# Binding an exposed strand on an Lrp/AsnC family regulator

An exposed β-strand offers backbone hydrogen bonds to any strand that can lie alongside it, but those bonds say little about which partner belongs there. A binder must also suit the surrounding mix of nonpolar and charged side chains. Here the target was an Lrp/AsnC family transcriptional regulator from Thermoprotei, and the site comprised a strand, a neighboring helix and the loop between them. All structures and binding outcomes described here were computed, and none was measured in an assay.

Target sequence: MCLVNSGLNMSRKVEYVDEVDKSILRLLLSNGRASYRKIAEELNLSESTIYLRIKKLSRLGILKGFTVNVDLSRLGFIIVAYILLKVSPKNYEESLKHIANHPGVVEAYEVSGEHQVLIKVVATDNKELAKIVDDLGSTGGLIEVKVLYVLRTLRTPYEVVEILSRPTA

Starting binder, 63 residues: DEIYEIRVFLKPLGDYVILEVEAILGKKIKGKRHIIPITLVILVPKEDLEEKIKERLETAKLF

Here is the predicted structure of the unmutated complex.
Amino acid sequence: MCLVNSGLNMSRKVEYVDEVDKSILRLLLSNGRASYRKIAEELNLSESTIYLRIKKLSRLGILKGFTVNVDLSRLGFIIVAYILLKVSPKNYEESLKHIANHPGVVEAYEVSGEHQVLIKVVATDNKELAKIVDDLGSTGGLIEVKVLYVLRTLRTPYEVVEILSRPTA
Amino acid sequence: DEIYEIRVFLKPLGDYVILEVEAILGKKIKGKRHIIPITLVILVPKEDLEEKIKERLETAKLF
Repeated sequence: MCLVNSGLNMSRKVEYVDEVDKSILRLLLSNGRASYRKIAEELNLSESTIYLRIKKLSRLGILKGFTVNVDLSRLGFIIVAYILLKVSPKNYEESLKHIANHPGVVEAYEVSGEHQVLIKVVATDNKELAKIVDDLGSTGGLIEVKVLYVLRTLRTPYEVVEILSRPTA
Repeated sequence: DEIYEIRVFLKPLGDYVILEVEAILGKKIKGKRHIIPITLVILVPKEDLEEKIKERLETAKLF
């Protein structure tokens, strides 16, 4: 449902994500290459409705784009690790940027607790992993490194269509 | 870069052991030596422990 401020002051528009929007997202999460025609057919709606809803979802920042899922282990990246980094308060923001911009870091989070940063790293072997960690410490901003090897991946974050079926406020 | 010490910690967990291998790395940056502990943590079955300790020690030396 889309709410529109209809007063003389039309400075702000309030838009909701409704059940149609969620159905579109579920179809796209299942098949990112689904055409507007196929989505419209599935939902018994017009293609123009689907187009406008997708445009709305993009404008709202909910639909962030399209990408591919890749099994990096089949490309030789058999080492997967989550690494906890204790980061010096000296030049803290610069250290965060160095960590976040490193090409070997596939995910980076500032976290609570004894360590300030949690990263995910993928590597072809332990030698490459060691080099990535060495590079991260080259600025002198790291106090401690704790490497947690991933032994098995039990679930991936982008296969969870069920989250769109949960009640929202 | 220089490894000052490698420490091994074994924390039992039933039929498994939490194996922690800590390398104390001395890293020279602009003439100053920074001390950075790097800990490799892995859960291993008890029967594999000796093999995994050897593997983790060799990995720790790469840092």

In the starting model, binder residues 37 to 41 paired with the target strand at Val145 and Val147. The binder's helix and tail lay against the target helix from Asn126 to Val133, and its second strand reached target Asp134. Each mutant was made from the running best, initially this design, and compared with it. Residues numbered up to 63 belong to the binder, and those above 120 to the target.

## The paired strand and its flanks

The first mutant combined isoleucine 29 to serine, valine 41 to phenylalanine and threonine 59 to tyrosine. Predicted binding was greatly reduced. Ile29 had rested on target Ser138 and Thr139, Val41 on Lys146 and Leu148, and Thr59 on Asn126. The new rings may have crowded the interface, but no reliable bound structure emerged, and no single edit could be blamed.

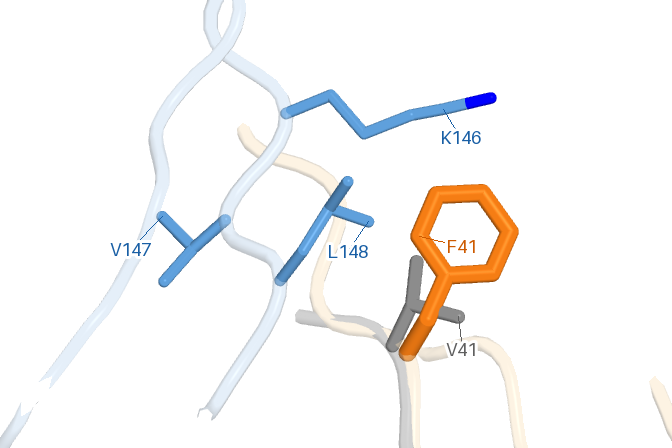
Valine 41 to phenylalanine, with the mutant laid onto the earlier design's pose, showing the old side chain in gray, the new in orange and target Lys146, Val147 and Leu148 in blue. These views use one predicted model apiece and draw its polar contacts as dashes; the text goes by what most predictions agree on, which may be fewer bonds.

Isoleucine 42 to lysine, with phenylalanine 63 to threonine, was predicted to weaken binding sharply. Ile42 had touched target Leu151, while Phe63 had covered Ala130 and Val133. Both edits put polar groups at nonpolar contacts, a plausible cost, although the mutant could not be placed with confidence.

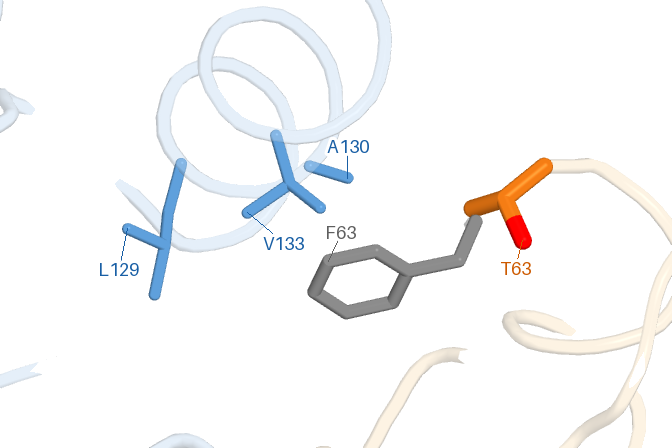
Phenylalanine 63 to threonine, beside target Leu129, Ala130 and Val133.

With isoleucine 36 to glutamine and proline 37 to lysine, predicted binding was essentially unchanged. Gln36 settled against target Val145, which Ile36 had only grazed. Lys37 formed a salt bridge with Glu144 and added a backbone hydrogen bond to Ile143, using an amide hydrogen that proline lacks. These contacts brought no net benefit, and the edits were not kept.

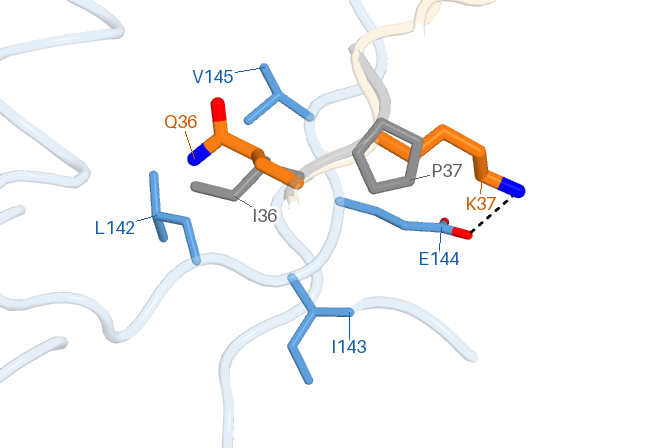
Isoleucine 36 to glutamine and proline 37 to lysine, along target Leu142, Ile143, Glu144 and Val145.

Isoleucine 29 to lysine, made alone, reduced predicted binding. The mutant's placement was uncertain, but isoleucine had lain against Ser138 and Thr139 at the end of the target helix. That uncharged surface may suit a compact hydrocarbon better than a long, charged side chain.

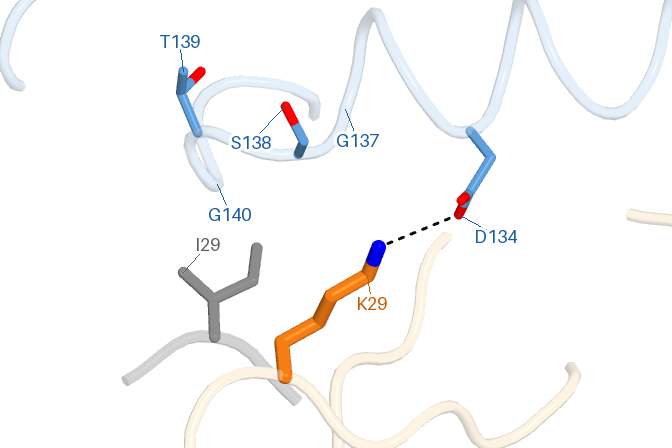
Isoleucine 29 to lysine, near target Asp134, Gly137, Ser138, Thr139 and Gly140.

## The binder's helix and nearby contacts

Aspartate 1 to tyrosine, arginine 56 to alanine and leucine 62 to valine together were predicted to weaken binding severely. Asp1 had sat near the like charge of target Asp134, Arg56 had hydrogen-bonded to Tyr149, and Leu62 had leaned on Asn126 and Lys127. Shortening both helix residues may have outweighed any relief of repulsion, though no dependable complex was available to check this.

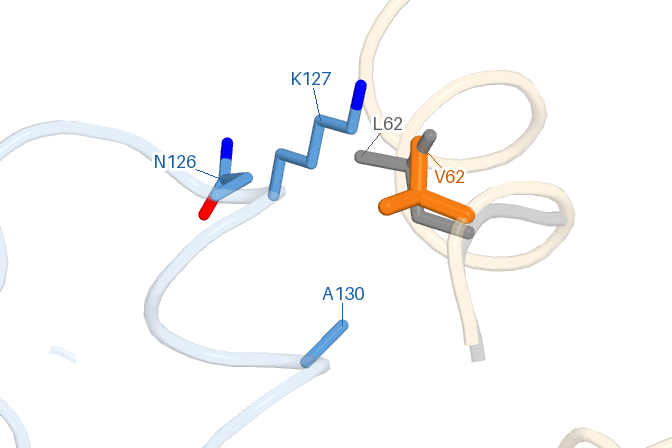
Leucine 62 to valine, beside target Asn126, Lys127 and Ala130.

The next mutant carried aspartate 1 to methionine, isoleucine 36 to leucine and leucine 62 to aspartate. Its predicted binding was reduced. Again the charge near target Asp134 was removed, while position 36 had little contact to lose. Aspartate might have attracted Lys127, but it gave up leucine's nonpolar surface. The binding geometry was unresolved, so this explanation remained tentative.

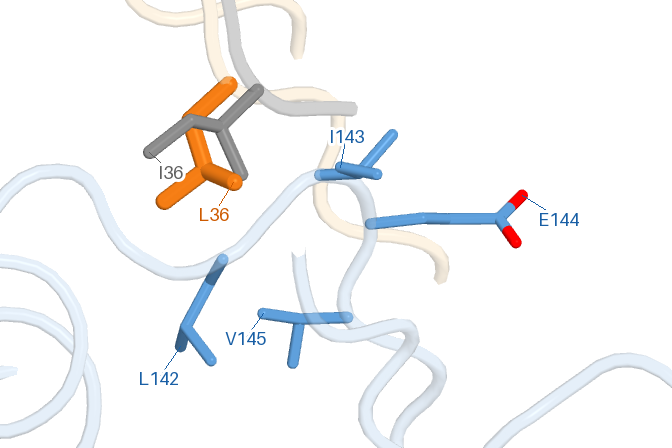
Isoleucine 36 to leucine, along target Leu142, Ile143, Glu144 and Val145.

Arginine 56 to methionine was predicted to strengthen binding greatly. Methionine lay against target Tyr149 in place of arginine's hydrogen bond. Nearby, binder Ile42 also reached Tyr149 and Leu43 reached Leu151, while His34 met Gly140 at the other end of the strand. A flexible, uncharged side chain probably suited the aromatic ring and allowed a nonpolar cluster to form. This mutant became the running best.

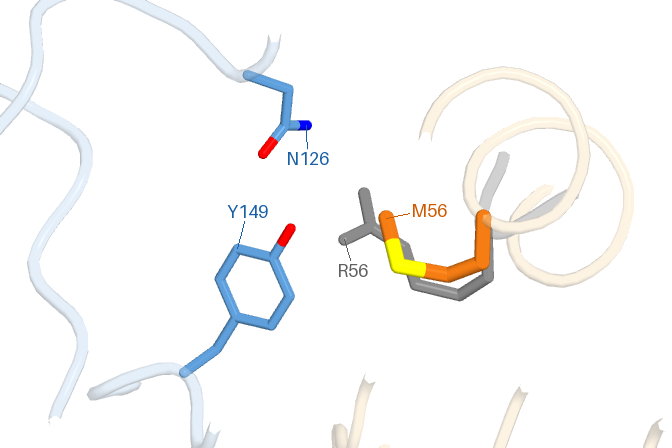
Arginine 56 to methionine, with target Asn126 and Tyr149.

## Along the target's strand and helix

Proline 37 to aspartate left predicted binding about the same. Like lysine earlier, aspartate added a backbone hydrogen bond to target Ile143, but it also placed a negative charge near Glu144. Since neither charge had shifted the outcome, this side chain seemed to matter little. Proline was retained.

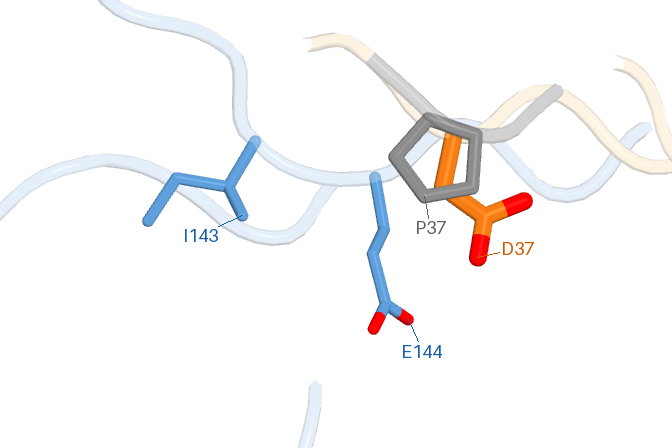
Proline 37 to aspartate, beside target Ile143 and Glu144.

Returning methionine 56 to arginine, together with leucine 62 to histidine, greatly reduced predicted binding. Arg56 still touched target Tyr149, but the contacts from Ile42 to Tyr149 and Leu43 to Leu151 disappeared. His62 kept Lys127 and lost Asn126. The reversal agreed with methionine's earlier advantage, leaving histidine's share unknown.

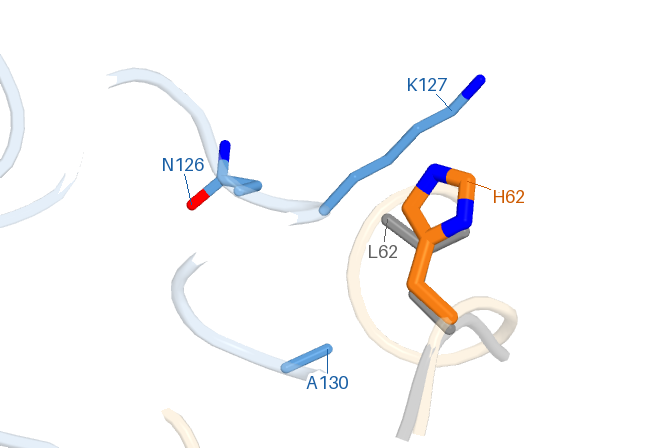
Leucine 62 to histidine, near target Asn126, Lys127 and Ala130.

For lysine 27 to isoleucine, leucine 43 to valine and glutamate 55 to asparagine, the prediction was much weaker binding, with no trustworthy arrangement of the complex. Isoleucine could not replace Lys27's salt bridge to target Asp134, and valine might have fallen short of Leu151. Glu55 had only brushed Asn126, making it a less obvious cause.

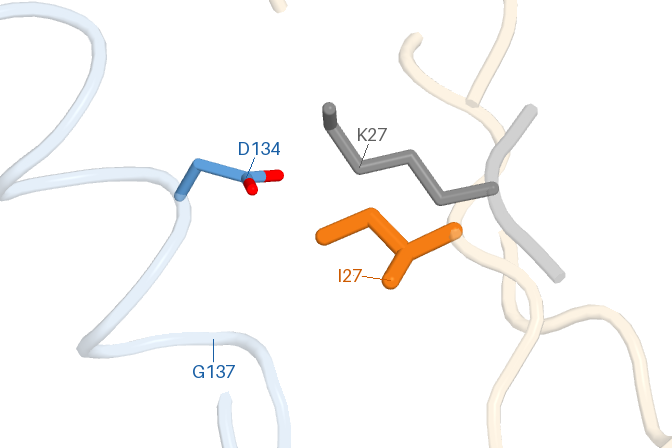
Lysine 27 to isoleucine, beside target Asp134 and Gly137.

Lysine 27 to arginine, leucine 62 to isoleucine and phenylalanine 63 to glutamine were predicted to weaken binding substantially. Arginine preserved the charge facing target Asp134, and isoleucine remained nonpolar, though branched differently. Glutamine removed the ring that had covered Leu129, Ala130 and Val133. That loss was a likely suspect, but the edits were not separated and the mutant's position was uncertain.

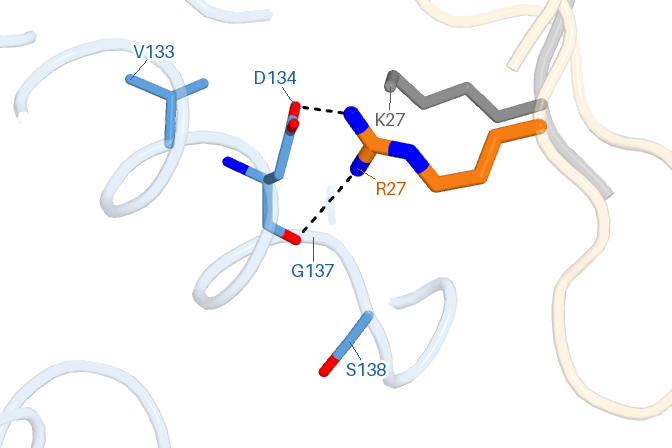
Lysine 27 to arginine, near target Val133, Asp134, Gly137 and Ser138.

Predicted binding fell steeply with isoleucine 35 to valine and leucine 40 to phenylalanine. Position 35 stayed at the fringe of target Ile143, and Phe40 kept leucine's contacts with Val147 and Tyr149. However, neighboring Val41 lost its backbone hydrogen bond to Val147 and its contacts with Lys146 and Leu148. The larger ring may have pried the paired strands apart.

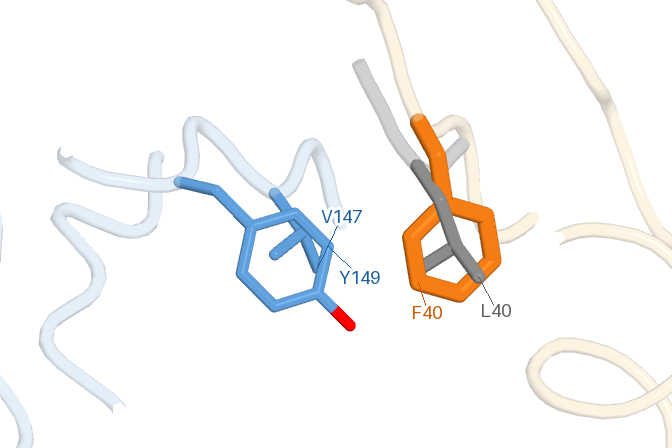
Leucine 40 to phenylalanine, against target Val147 and Tyr149.

Methionine 56 to tyrosine, with phenylalanine 63 to methionine, left predicted binding essentially unchanged. Tyr56 stayed against target Tyr149, while Met63 covered the same helix patch as phenylalanine and reached Val147 too. Small contacts shifted elsewhere, including the loss of Leu40's contact with Tyr149. Both positions appeared to accept another large, uncharged side chain, at least in combination. Neither edit was kept.

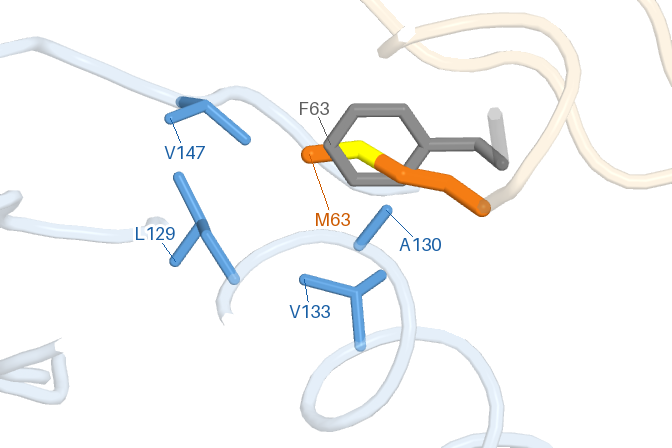
Phenylalanine 63 to methionine, among target Leu129, Ala130, Val133 and Val147.

## Around target Asp134 and the adjoining loop

Leucine 25 to lysine, isoleucine 36 to tyrosine and threonine 59 to isoleucine together improved predicted binding. Leu25 had made no steady contact, whereas Lys25 formed a salt bridge with target Asp134. Tyr36 spread over Leu142, Ile143 and Val145, a nonpolar surface that isoleucine had scarcely reached. Ile59 stayed against Asn126 without threonine's hydrogen bond. The new contacts apparently outweighed losses from Ile42 to Tyr149 and Leu43 to Leu151, though credit could not be divided. All three edits entered the running best.

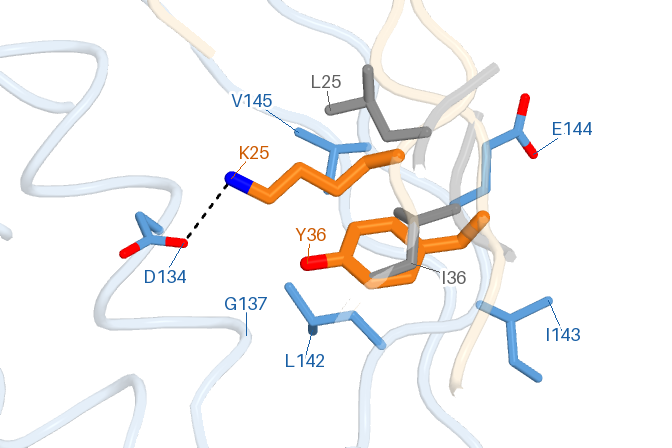
Isoleucine 36 to tyrosine and leucine 25 to lysine, with target Asp134, Gly137, Leu142, Ile143, Glu144 and Val145.

Lysine 27 to glutamine and isoleucine 42 to threonine were jointly predicted to strengthen binding. Gln27 exchanged a salt bridge for hydrogen bonds to both the side chain and backbone of target Asp134, and stayed against Gly137. With Lys25 already supplying a positive charge, a neutral partner may have fitted better. Thr42 made little contact with Leu151, but Leu43 regained it. The running best took on both edits.

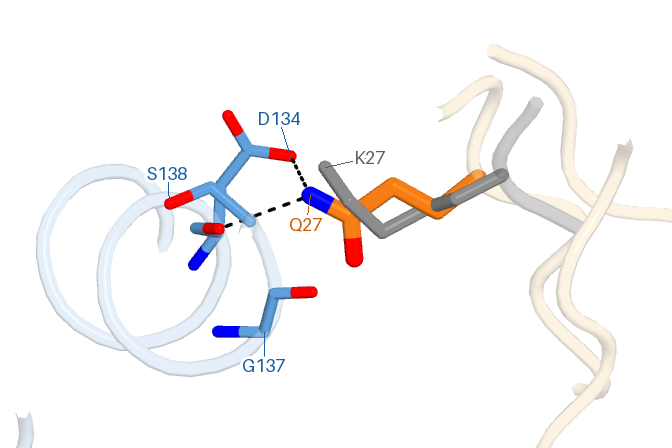
Lysine 27 to glutamine, beside target Asp134, Gly137 and Ser138.

Glutamine 27 to lysine, proline 37 to lysine and isoleucine 59 to threonine greatly reduced predicted binding. Lys27 recovered its salt bridge to target Asp134, but Lys25 lost its own, suggesting competition. Lys37 added a backbone bond to Ile143 without a salt bridge to Glu144, and Thr59 again hydrogen-bonded to Asn126. Meanwhile Tyr36 lost Leu142 and Val145. The restored polar contacts apparently did not make up for these losses.

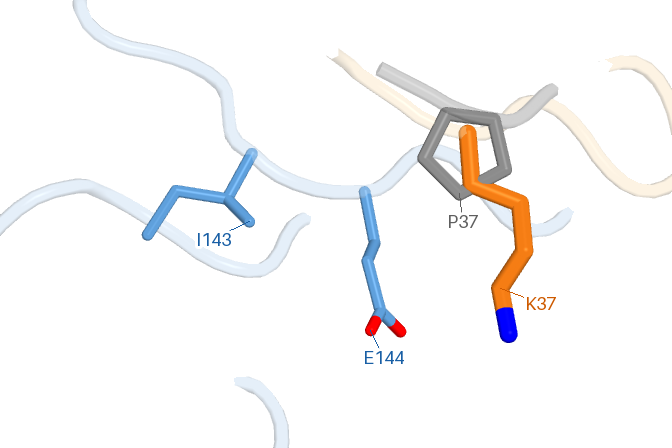
Proline 37 to lysine, beside target Ile143 and Glu144.

Histidine 34 to asparagine made no appreciable difference to predicted binding. Asparagine preserved the hydrogen bond to the backbone of target Leu142 and lost the contact with Gly140, which Ile29 picked up. The ring therefore seemed dispensable, but the edit offered no gain and was not adopted.

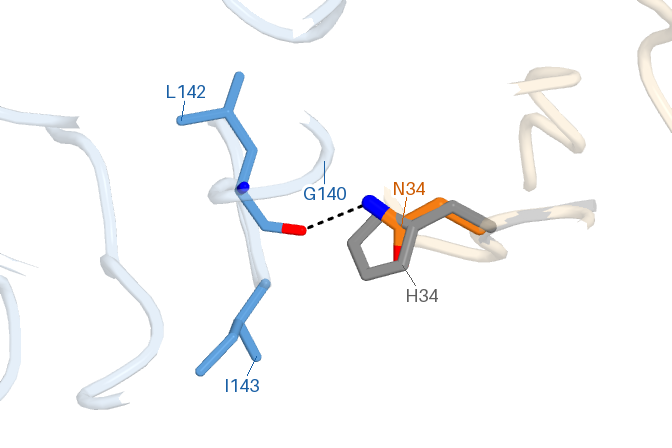
Histidine 34 to asparagine, near target Gly140, Leu142 and Ile143.

## The assembled interface

The best design overall carried Lys25, Gln27, Tyr36, Thr42, Met56 and Ile59. It had a confidently modelled interface, and its predicted binding was greatly improved over the start.

Final binder: DEIYEIRVFLKPLGDYVILEVEAIKGQKIKGKRHIYPITLVTLVPKEDLEEKIKEMLEIAKLF

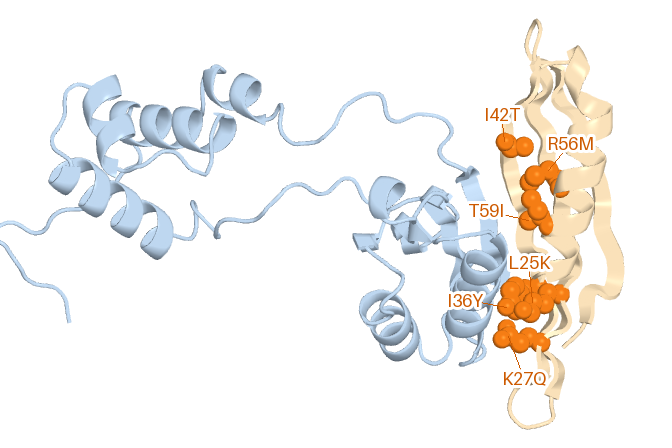
The whole final complex, with the target in pale blue, the binder in pale orange and side chains that differ from the start as orange spheres.

The predictions favored intact backbone pairing from binder positions 37, 39 and 41 to target Val145, Val147 and Tyr149, with moderate nonpolar side chains at 40 and 41. Around this pairing, they favored large uncharged residues: methionine at 56 against Tyr149, phenylalanine or perhaps methionine at 63 over Leu129, Ala130 and Val133, and tyrosine at 36 over Leu142 and Val145. Target Asp134 was best served by lysine at 25 with glutamine at 27, and Asn126 by isoleucine at 59 with leucine at 62. Only the preference at 56 among these was isolated by a single edit.

Position 37 tolerated either charge in some settings, and position 34 accepted another hydrogen-bonding residue. The predictions argued against arginine at 56 and lysine at 29. Less directly, they disfavored aromatic bulk at 40 or 41, polar replacements at 62 or 63, and lysines at both 25 and 27 competing for target Asp134.